Mutating a minibinder against a bacterial histidine phosphatase family protein

The target was a histidine phosphatase family protein from Bacillota.

Target sequence: MTVFLIRHGRTLANEQHLYCGSTDLPLSRAGREALANRPPIDVGTARFITSGMRRCNETLALLFGDVPYEVVRDFREIDFGAFEMKSYEMLRDDPAYQAWLSRDPEISPPPGGESGAEMTRRVLAAYKAVEGRKENTVIVTHGGVIAAIMASLFPEEGKNRYRWQPKPGEGYAITGGAYSAIP

Starting binder sequence: MKKIDDIDELRDFLVENIDELTEKGKEKIEEILDAIDDGYYDLKKIGPFYGPEPMIDAVMDFFNKNKK

This is the structural model for those sequences.
Amino acid sequence: MTVFLIRHGRTLANEQHLYCGSTDLPLSRAGREALANRPPIDVGTARFITSGMRRCNETLALLFGDVPYEVVRDFREIDFGAFEMKSYEMLRDDPAYQAWLSRDPEISPPPGGESGAEMTRRVLAAYKAVEGRKENTVIVTHGGVIAAIMASLFPEEGKNRYRWQPKPGEGYAITGGAYSAIP
Amino acid sequence: MKKIDDIDELRDFLVENIDELTEKGKEKIEEILDAIDDGYYDLKKIGPFYGPEPMIDAVMDFFNKNKK
Repeated sequence: MTVFLIRHGRTLANEQHLYCGSTDLPLSRAGREALANRPPIDVGTARFITSGMRRCNETLALLFGDVPYEVVRDFREIDFGAFEMKSYEMLRDDPAYQAWLSRDPEISPPPGGESGAEMTRRVLAAYKAVEGRKENTVIVTHGGVIAAIMASLFPEEGKNRYRWQPKPGEGYAITGGAYSAIP
Repeated sequence: MKKIDDIDELRDFLVENIDELTEKGKEKIEEILDAIDDGYYDLKKIGPFYGPEPMIDAVMDFFNKNKK
């Protein structure tokens, strides 16, 4: 049994370097084209899960067609609260943003948003609830979510969460106690 | 100037261009490169990994402001 963790394709927020967690954006045109042109991912017979966000549902459809899937909302990206849809340039002089950058983001949330620990707790609980099945499972989700799962499963790899974050459309395949990258 | 879109591009840019920085700027960028390369992270030193594109922009802003 293999779990495939796949990050959604590019959105306009990715292209414009905006914080985007709870904002329900679709894939960009470039994001759709990149997914359409990638090599197929062989998942065998699998069940499919998304976070329920448009960008994840659209990615699933482009990669695997019109297949039945389950929505697990706890796989949604971290909520950036007041920083949603804003760039570094928009926020650099904002005192709340400077305070957020100066504190430990695992503990201190953006105003109206989530801390890293809050997101990690819901994500790991959801992952535990869906893993360990006999069939392969494909989860189309978000960069921060995949990083949290991988850091929890493979702490001995010495990778920080920056290094675990896959690029859009990429991810990891997890079998037993091992993993491989999905390019 | 084309935006840097991922951590690997950022790392390559910083390595290639570090000698353009003041001594103090170089010290900070070396800390960021160490965090990228060694798998160690200290969120207070390199910022939150949540939303990597805005954080790449923050590092580039620091770089551009600390050129010789």

Nothing was assayed, and every structure and effect on binding was predicted by a model.

The first variant combined G47R, F49Y and Y50F in a binder loop. Gly47 had grazed target Tyr162, Phe49 had packed against Arg161 and Tyr162, and Tyr50 had rested on Ile78 and Phe80 while hydrogen bonding to Glu106 and Arg161. The mutations were expected to leave affinity about intact, so the starting design remained the reference. Arg47 and Tyr49 gained hydrogen bonds while Phe50, lacking a hydroxyl, lost them, and these changes may have cancelled.

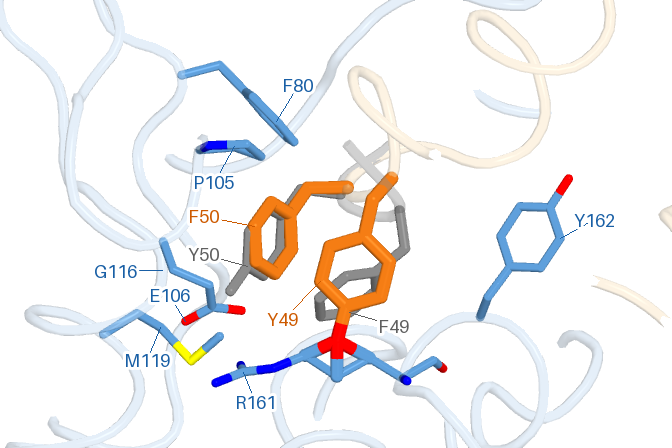
Y50F and F49Y near target Phe80, Glu106 and Arg161, with old side chains gray, new ones orange and target residues blue. Only one of the repeated predictions is pictured each time, with dashes for its possible hydrogen bonds; the text goes by what most predictions agree on, which may be fewer bonds.

Next came D6N, I36V, P54R and D57E. Binder Asp6 had formed a salt bridge with target Lys167, Ile36 had brushed Arg163, Pro54 had packed on His17 and Tyr19, and Asp57 had hydrogen bonded to His17. Against the reference, predicted binding was far inferior. No reliable pose emerged, leaving the cause uncertain, though a long, charged arginine may have fitted poorly against those rings.

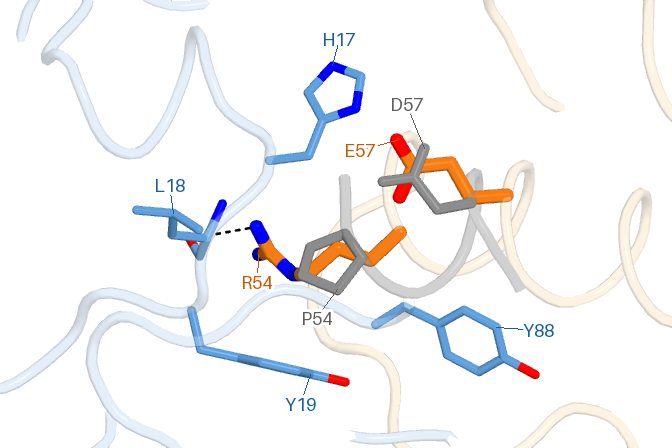
P54R and D57E near target His17, Tyr19 and Tyr88.

Y41K, F49Y and P54V followed. Binder Tyr41 had no lasting contact, Phe49 lay against target Arg161 and Tyr162, and Pro54 against His17 and Tyr19. According to the model, binding increased, and this variant became the reference. Val54 packed on target Leu18, Tyr19 and Tyr88, while Lys41 and Tyr49 made only glancing contact. A compact hydrophobic side chain plausibly suited that patch, although its contribution was not isolated.

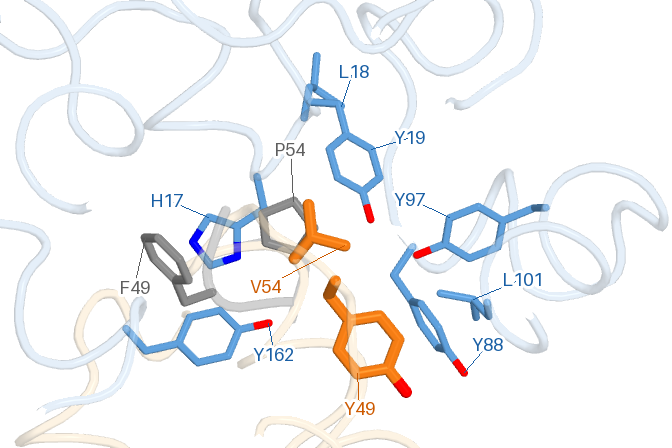
F49Y and P54V near target Leu18, Tyr19 and Tyr88, with the old binder laid onto the new pose.

I32L and D34E changed residues in the binder's second helix that had no steady target contact, and the accompanying Y40K replaced a loop tyrosine that skimmed target Gly158 and Asn160. Predicted affinity held roughly level, and the reference stayed. Leu32 and Glu34 still made no steady contact and Lys40 only brushed Asn160, so these positions probably contributed little here.

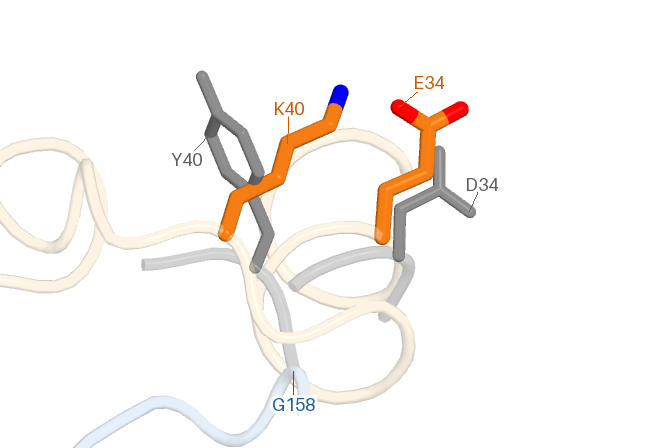
Y40K and D34E, with target Gly158.

Another variant carried D5E, D8S, V54F and D61E. Binder Asp5 had hydrogen bonded to target His17, Asp8 and Asp61 had paired with Arg163 and Arg92 respectively, and Val54 had occupied the patch by Tyr19. Its computed affinity trailed the reference by a wide margin, and the model could not place it reliably. Phenylalanine may have been too bulky, but altered aspartate contacts could also have been responsible.

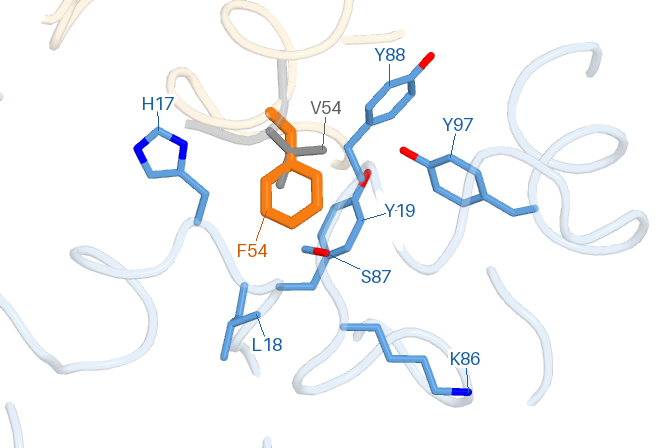
V54F near target Leu18, Tyr19 and Tyr88.

P52L and A58P were examined in the binder's third helix, where Pro52 had packed on target Tyr162 and Gln165, and Ala58 on Tyr88. Predicted binding was greatly diminished. Both replacements kept those contacts, but binder Asp5 lost its bond to target His17 and Asp8 switched partners. Proline cannot donate a backbone hydrogen bond, so it may have strained the helix at position 58.

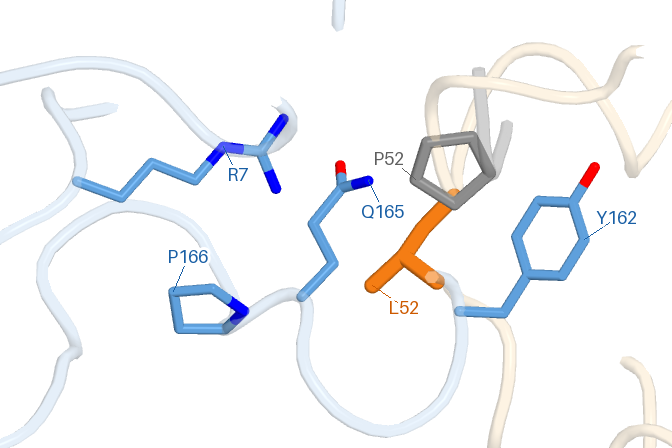
P52L near target Tyr162 and Gln165.

L43Y and Y50N altered the binder loop. Leu43 had lain against target Asn160 and Tyr162, while Tyr50 had reached Ile78, Phe80, Pro105, Gly116 and Glu106. The pair was expected to lower affinity. Tyr43 kept only Asn160, and Asn50 touched Tyr19, Phe80 and Gln165 but lost the Glu106 hydrogen bond. Asparagine was probably too small to fill the tyrosine's pocket.

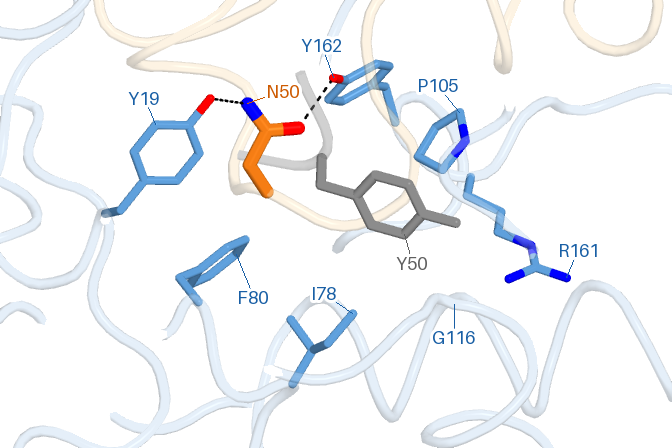
Y50N near target Tyr19, Ile78, Phe80 and Pro105.

A35K and V54N came next. The backbone of binder Ala35 had hydrogen bonded to target Asn160, and Val54 had packed on Leu18, Tyr19 and Tyr88. Modelled binding proved far inferior to the reference. Lys35 merely grazed Asn160, and Asn54 retained only Tyr19. A polar amide likely suited the hydrophobic patch poorly, and the lost backbone bond may have added to the cost.

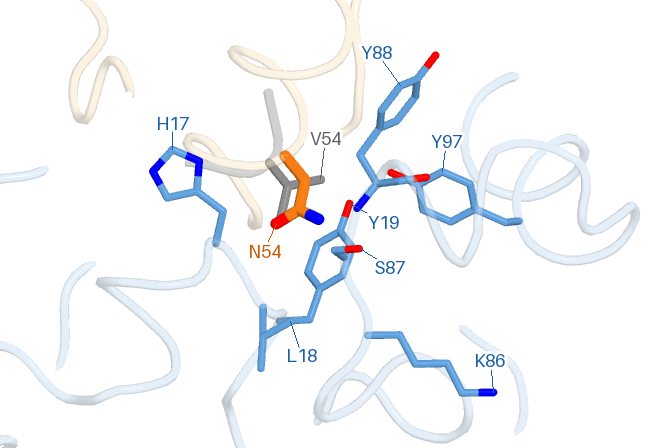
V54N near target Leu18, Tyr19 and Tyr88.

I7L and G47A changed two binder residues that met target Tyr162, Ile7 by packing and Gly47 through a backbone hydrogen bond. The model indicated decreased binding. Leu7 packed on target Arg163 instead, Ala47 lost the bond, and binder Ile46 also left Tyr162. A looser hold on that tyrosine was a plausible cause.

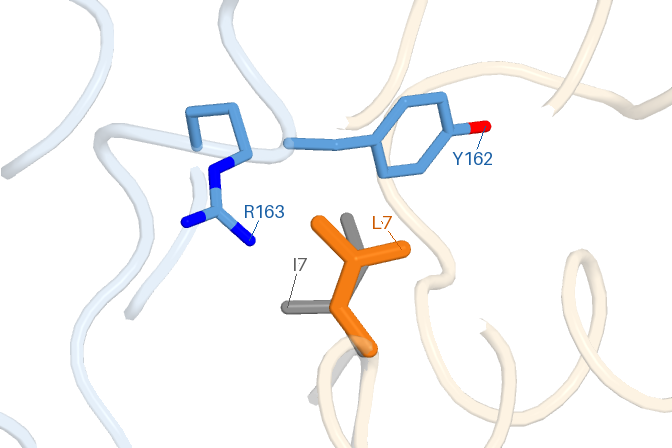
I7L near target Tyr162 and Arg163.

Y40K, G47R, G51S and P52D were introduced together. Binder Tyr40 had skimmed target Gly158 and Asn160, Gly47 had bonded to Tyr162, Gly51 had brushed Tyr19, and Pro52 had packed on Tyr162 and Gln165. Predicted affinity rose, making this the new reference. Lys40 formed a backbone hydrogen bond with target Gly158, Arg47 packed on Leu101 while keeping the Tyr162 bond, Ser51 packed on Tyr19, and Asp52 hydrogen bonded to Gln165. Several modest gains may have added up.

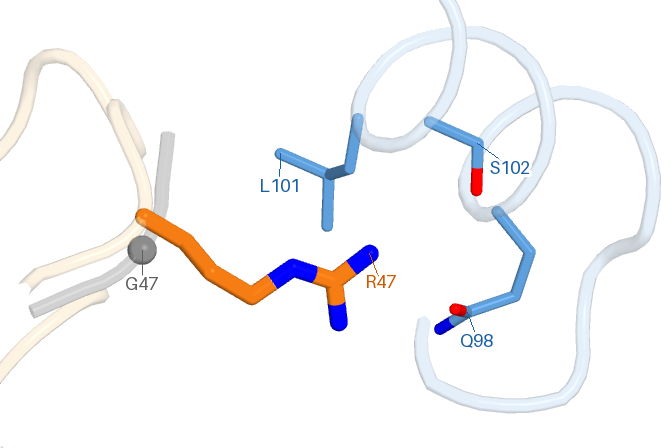
G47R near target Gln98, Leu101 and Ser102.

Y50E was paired with K65Q. Binder Tyr50 now filled a pocket including target Ile78, Phe80, Trp100 and Pro105 and bonded to Glu106, while Lys65 sat near the like-charged Arg92. The predicted affinity fell short of the reference. Gln65 removed that repulsion, but Glu50 only brushed Phe80 and Arg161. A carboxylate was probably ill suited to a largely nonpolar pocket beside another glutamate.

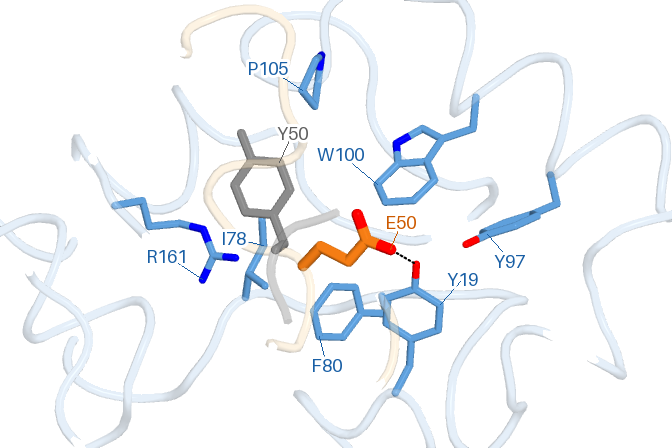
Y50E near target Ile78, Phe80, Trp100 and Arg161.

A35E and K45A were then examined. Binder Ala35 had made its backbone bond to target Asn160, and Lys45 had no steady contact. Computed binding was enhanced, and the variant became the reference. Glu35 kept the bond and Ala45 remained uninvolved, so their own contacts did not explain the gain. Elsewhere, binder Leu43 regained target Tyr162 and Glu53 recovered a salt bridge with Arg7.

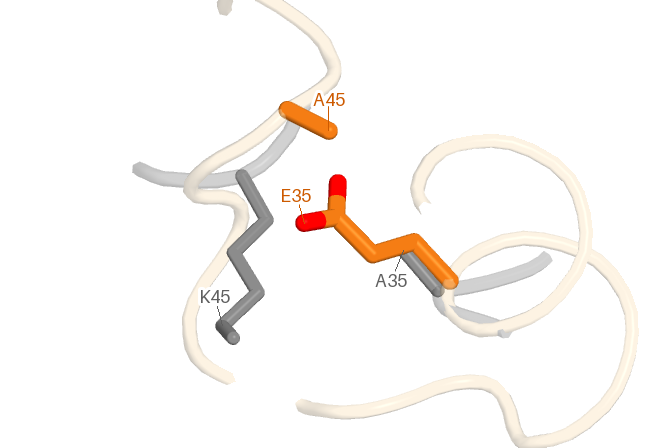
A35E and K45A, with no target residue close enough to be drawn.

In the variant with P48L, D57N and K65R, the replaced residues were binder Pro48, packed on target Pro105, Asp57, bonded to His17, and Lys65, near Arg92. These mutations were expected to lower affinity. Leu48 added contact with target Arg161, Asn57 kept the His17 bond, and Arg65 preserved the repulsion. The contacts offered no clear explanation, though losing proline may have loosened the loop.

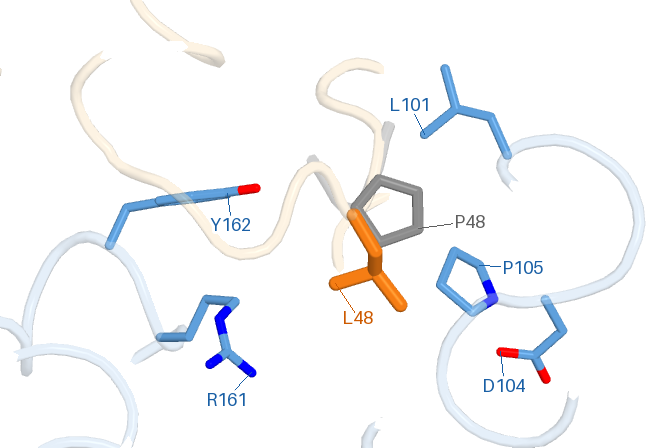
P48L near target Pro105 and Arg161.

K3N, K41N, Y50H and D61L followed. Binder Lys3 had packed on target His17, Lys41 had a backbone bond to Gly158, Tyr50 filled its pocket, and Asp61 paired with Arg92. Predicted binding was inferior to the reference. Asn41 kept its bond, but Asn3 lost contact, Leu61 gave up the salt bridge, and the smaller His50 missed target Ile78 and Glu106. Any of these losses could have mattered.

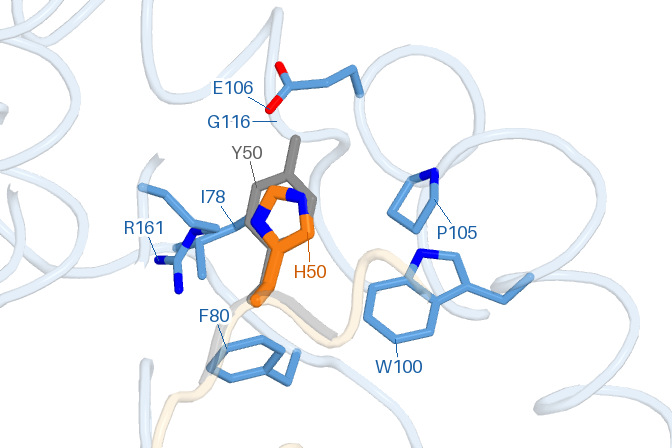
Y50H near target Phe80, Trp100, Pro105 and Glu106.

Another set was D8L, Y49Q, S51W and A58S. Binder Asp8 had paired with target Lys167, Tyr49 had packed on Tyr88 and Leu101, Ser51 on Tyr19, and Ala58 on Tyr88. According to the model, binding decreased sharply. The pose shifted, with Gln49 making only slight contacts, Trp51 lying against target Tyr162, and Leu8 unable to form a salt bridge. Removing one ring and inserting a larger one nearby may have unseated the loop.

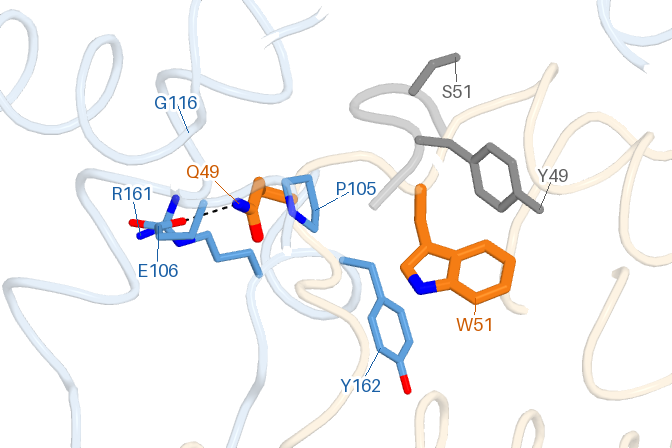
Y49Q and S51W near target Pro105, Arg161 and Tyr162, with the old binder laid onto the new pose.

E35A and Y49F each restored a starting residue. Binder Glu35 had a backbone bond to target Asn160, and Tyr49 had packed on Tyr88 and Leu101 with backbone bonds to Tyr19 and Tyr162. Predicted affinity fell. Both replacements kept these contacts, although binder Lys40 lost its bond to Asn160. The glutamate's charge or the tyrosine's hydroxyl may have helped in ways the contacts did not reveal.

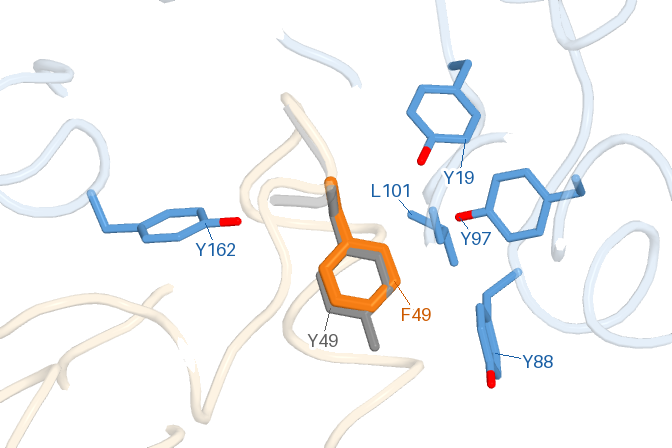
Y49F near target Tyr19, Tyr88 and Leu101.

The best design was therefore the reference established by A35E and K45A, which also carried Y40K, Y41K, G47R, F49Y, G51S, P52D and P54V. It was predicted to bind far better than the start, with a confidently modelled interface.

Final binder sequence: MKKIDDIDELRDFLVENIDELTEKGKEKIEEILDEIDDGKKDLKAIRPYYSDEVMIDAVMDFFNKNKK

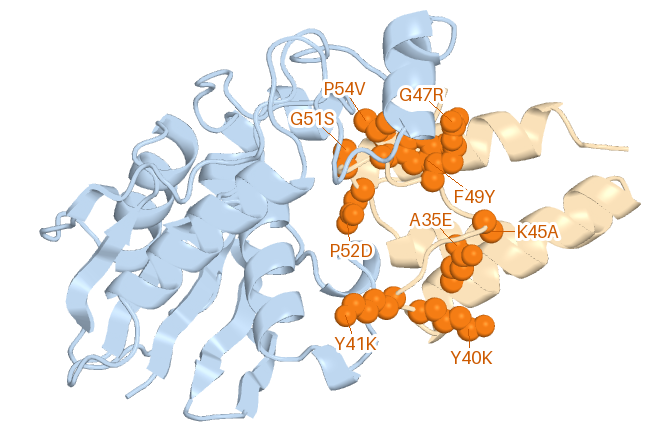
The whole final complex, with the target pale blue, the binder pale orange and side chains differing from the start as orange spheres.

Although the mutations always came in groups, the predictions favored a consistent chemistry. Binder position 50 did best with a large aromatic ring in the pocket of target Ile78, Phe80, Trp100 and Pro105, with tyrosine also reaching Glu106. Position 54 favored compact, hydrophobic valine against target Tyr19 and Tyr88, and position 49 favored tyrosine against Tyr88 and Leu101. Binder Ile7, Leu43, Ile46 and Arg47 held target Tyr162, while the backbone at 35 and 39 to 41 bonded to Asn160 and Gly158. Binder acids at 6, 8, 53 and 61 complemented target Lys167, Arg7 and Arg92, and Asp5 and Asp57 bonded to His17. The predictions disfavored variants with smaller polar or charged residues at 50, bulky or polar ones at 54, tryptophan at 51, or proline at 58 within the helix.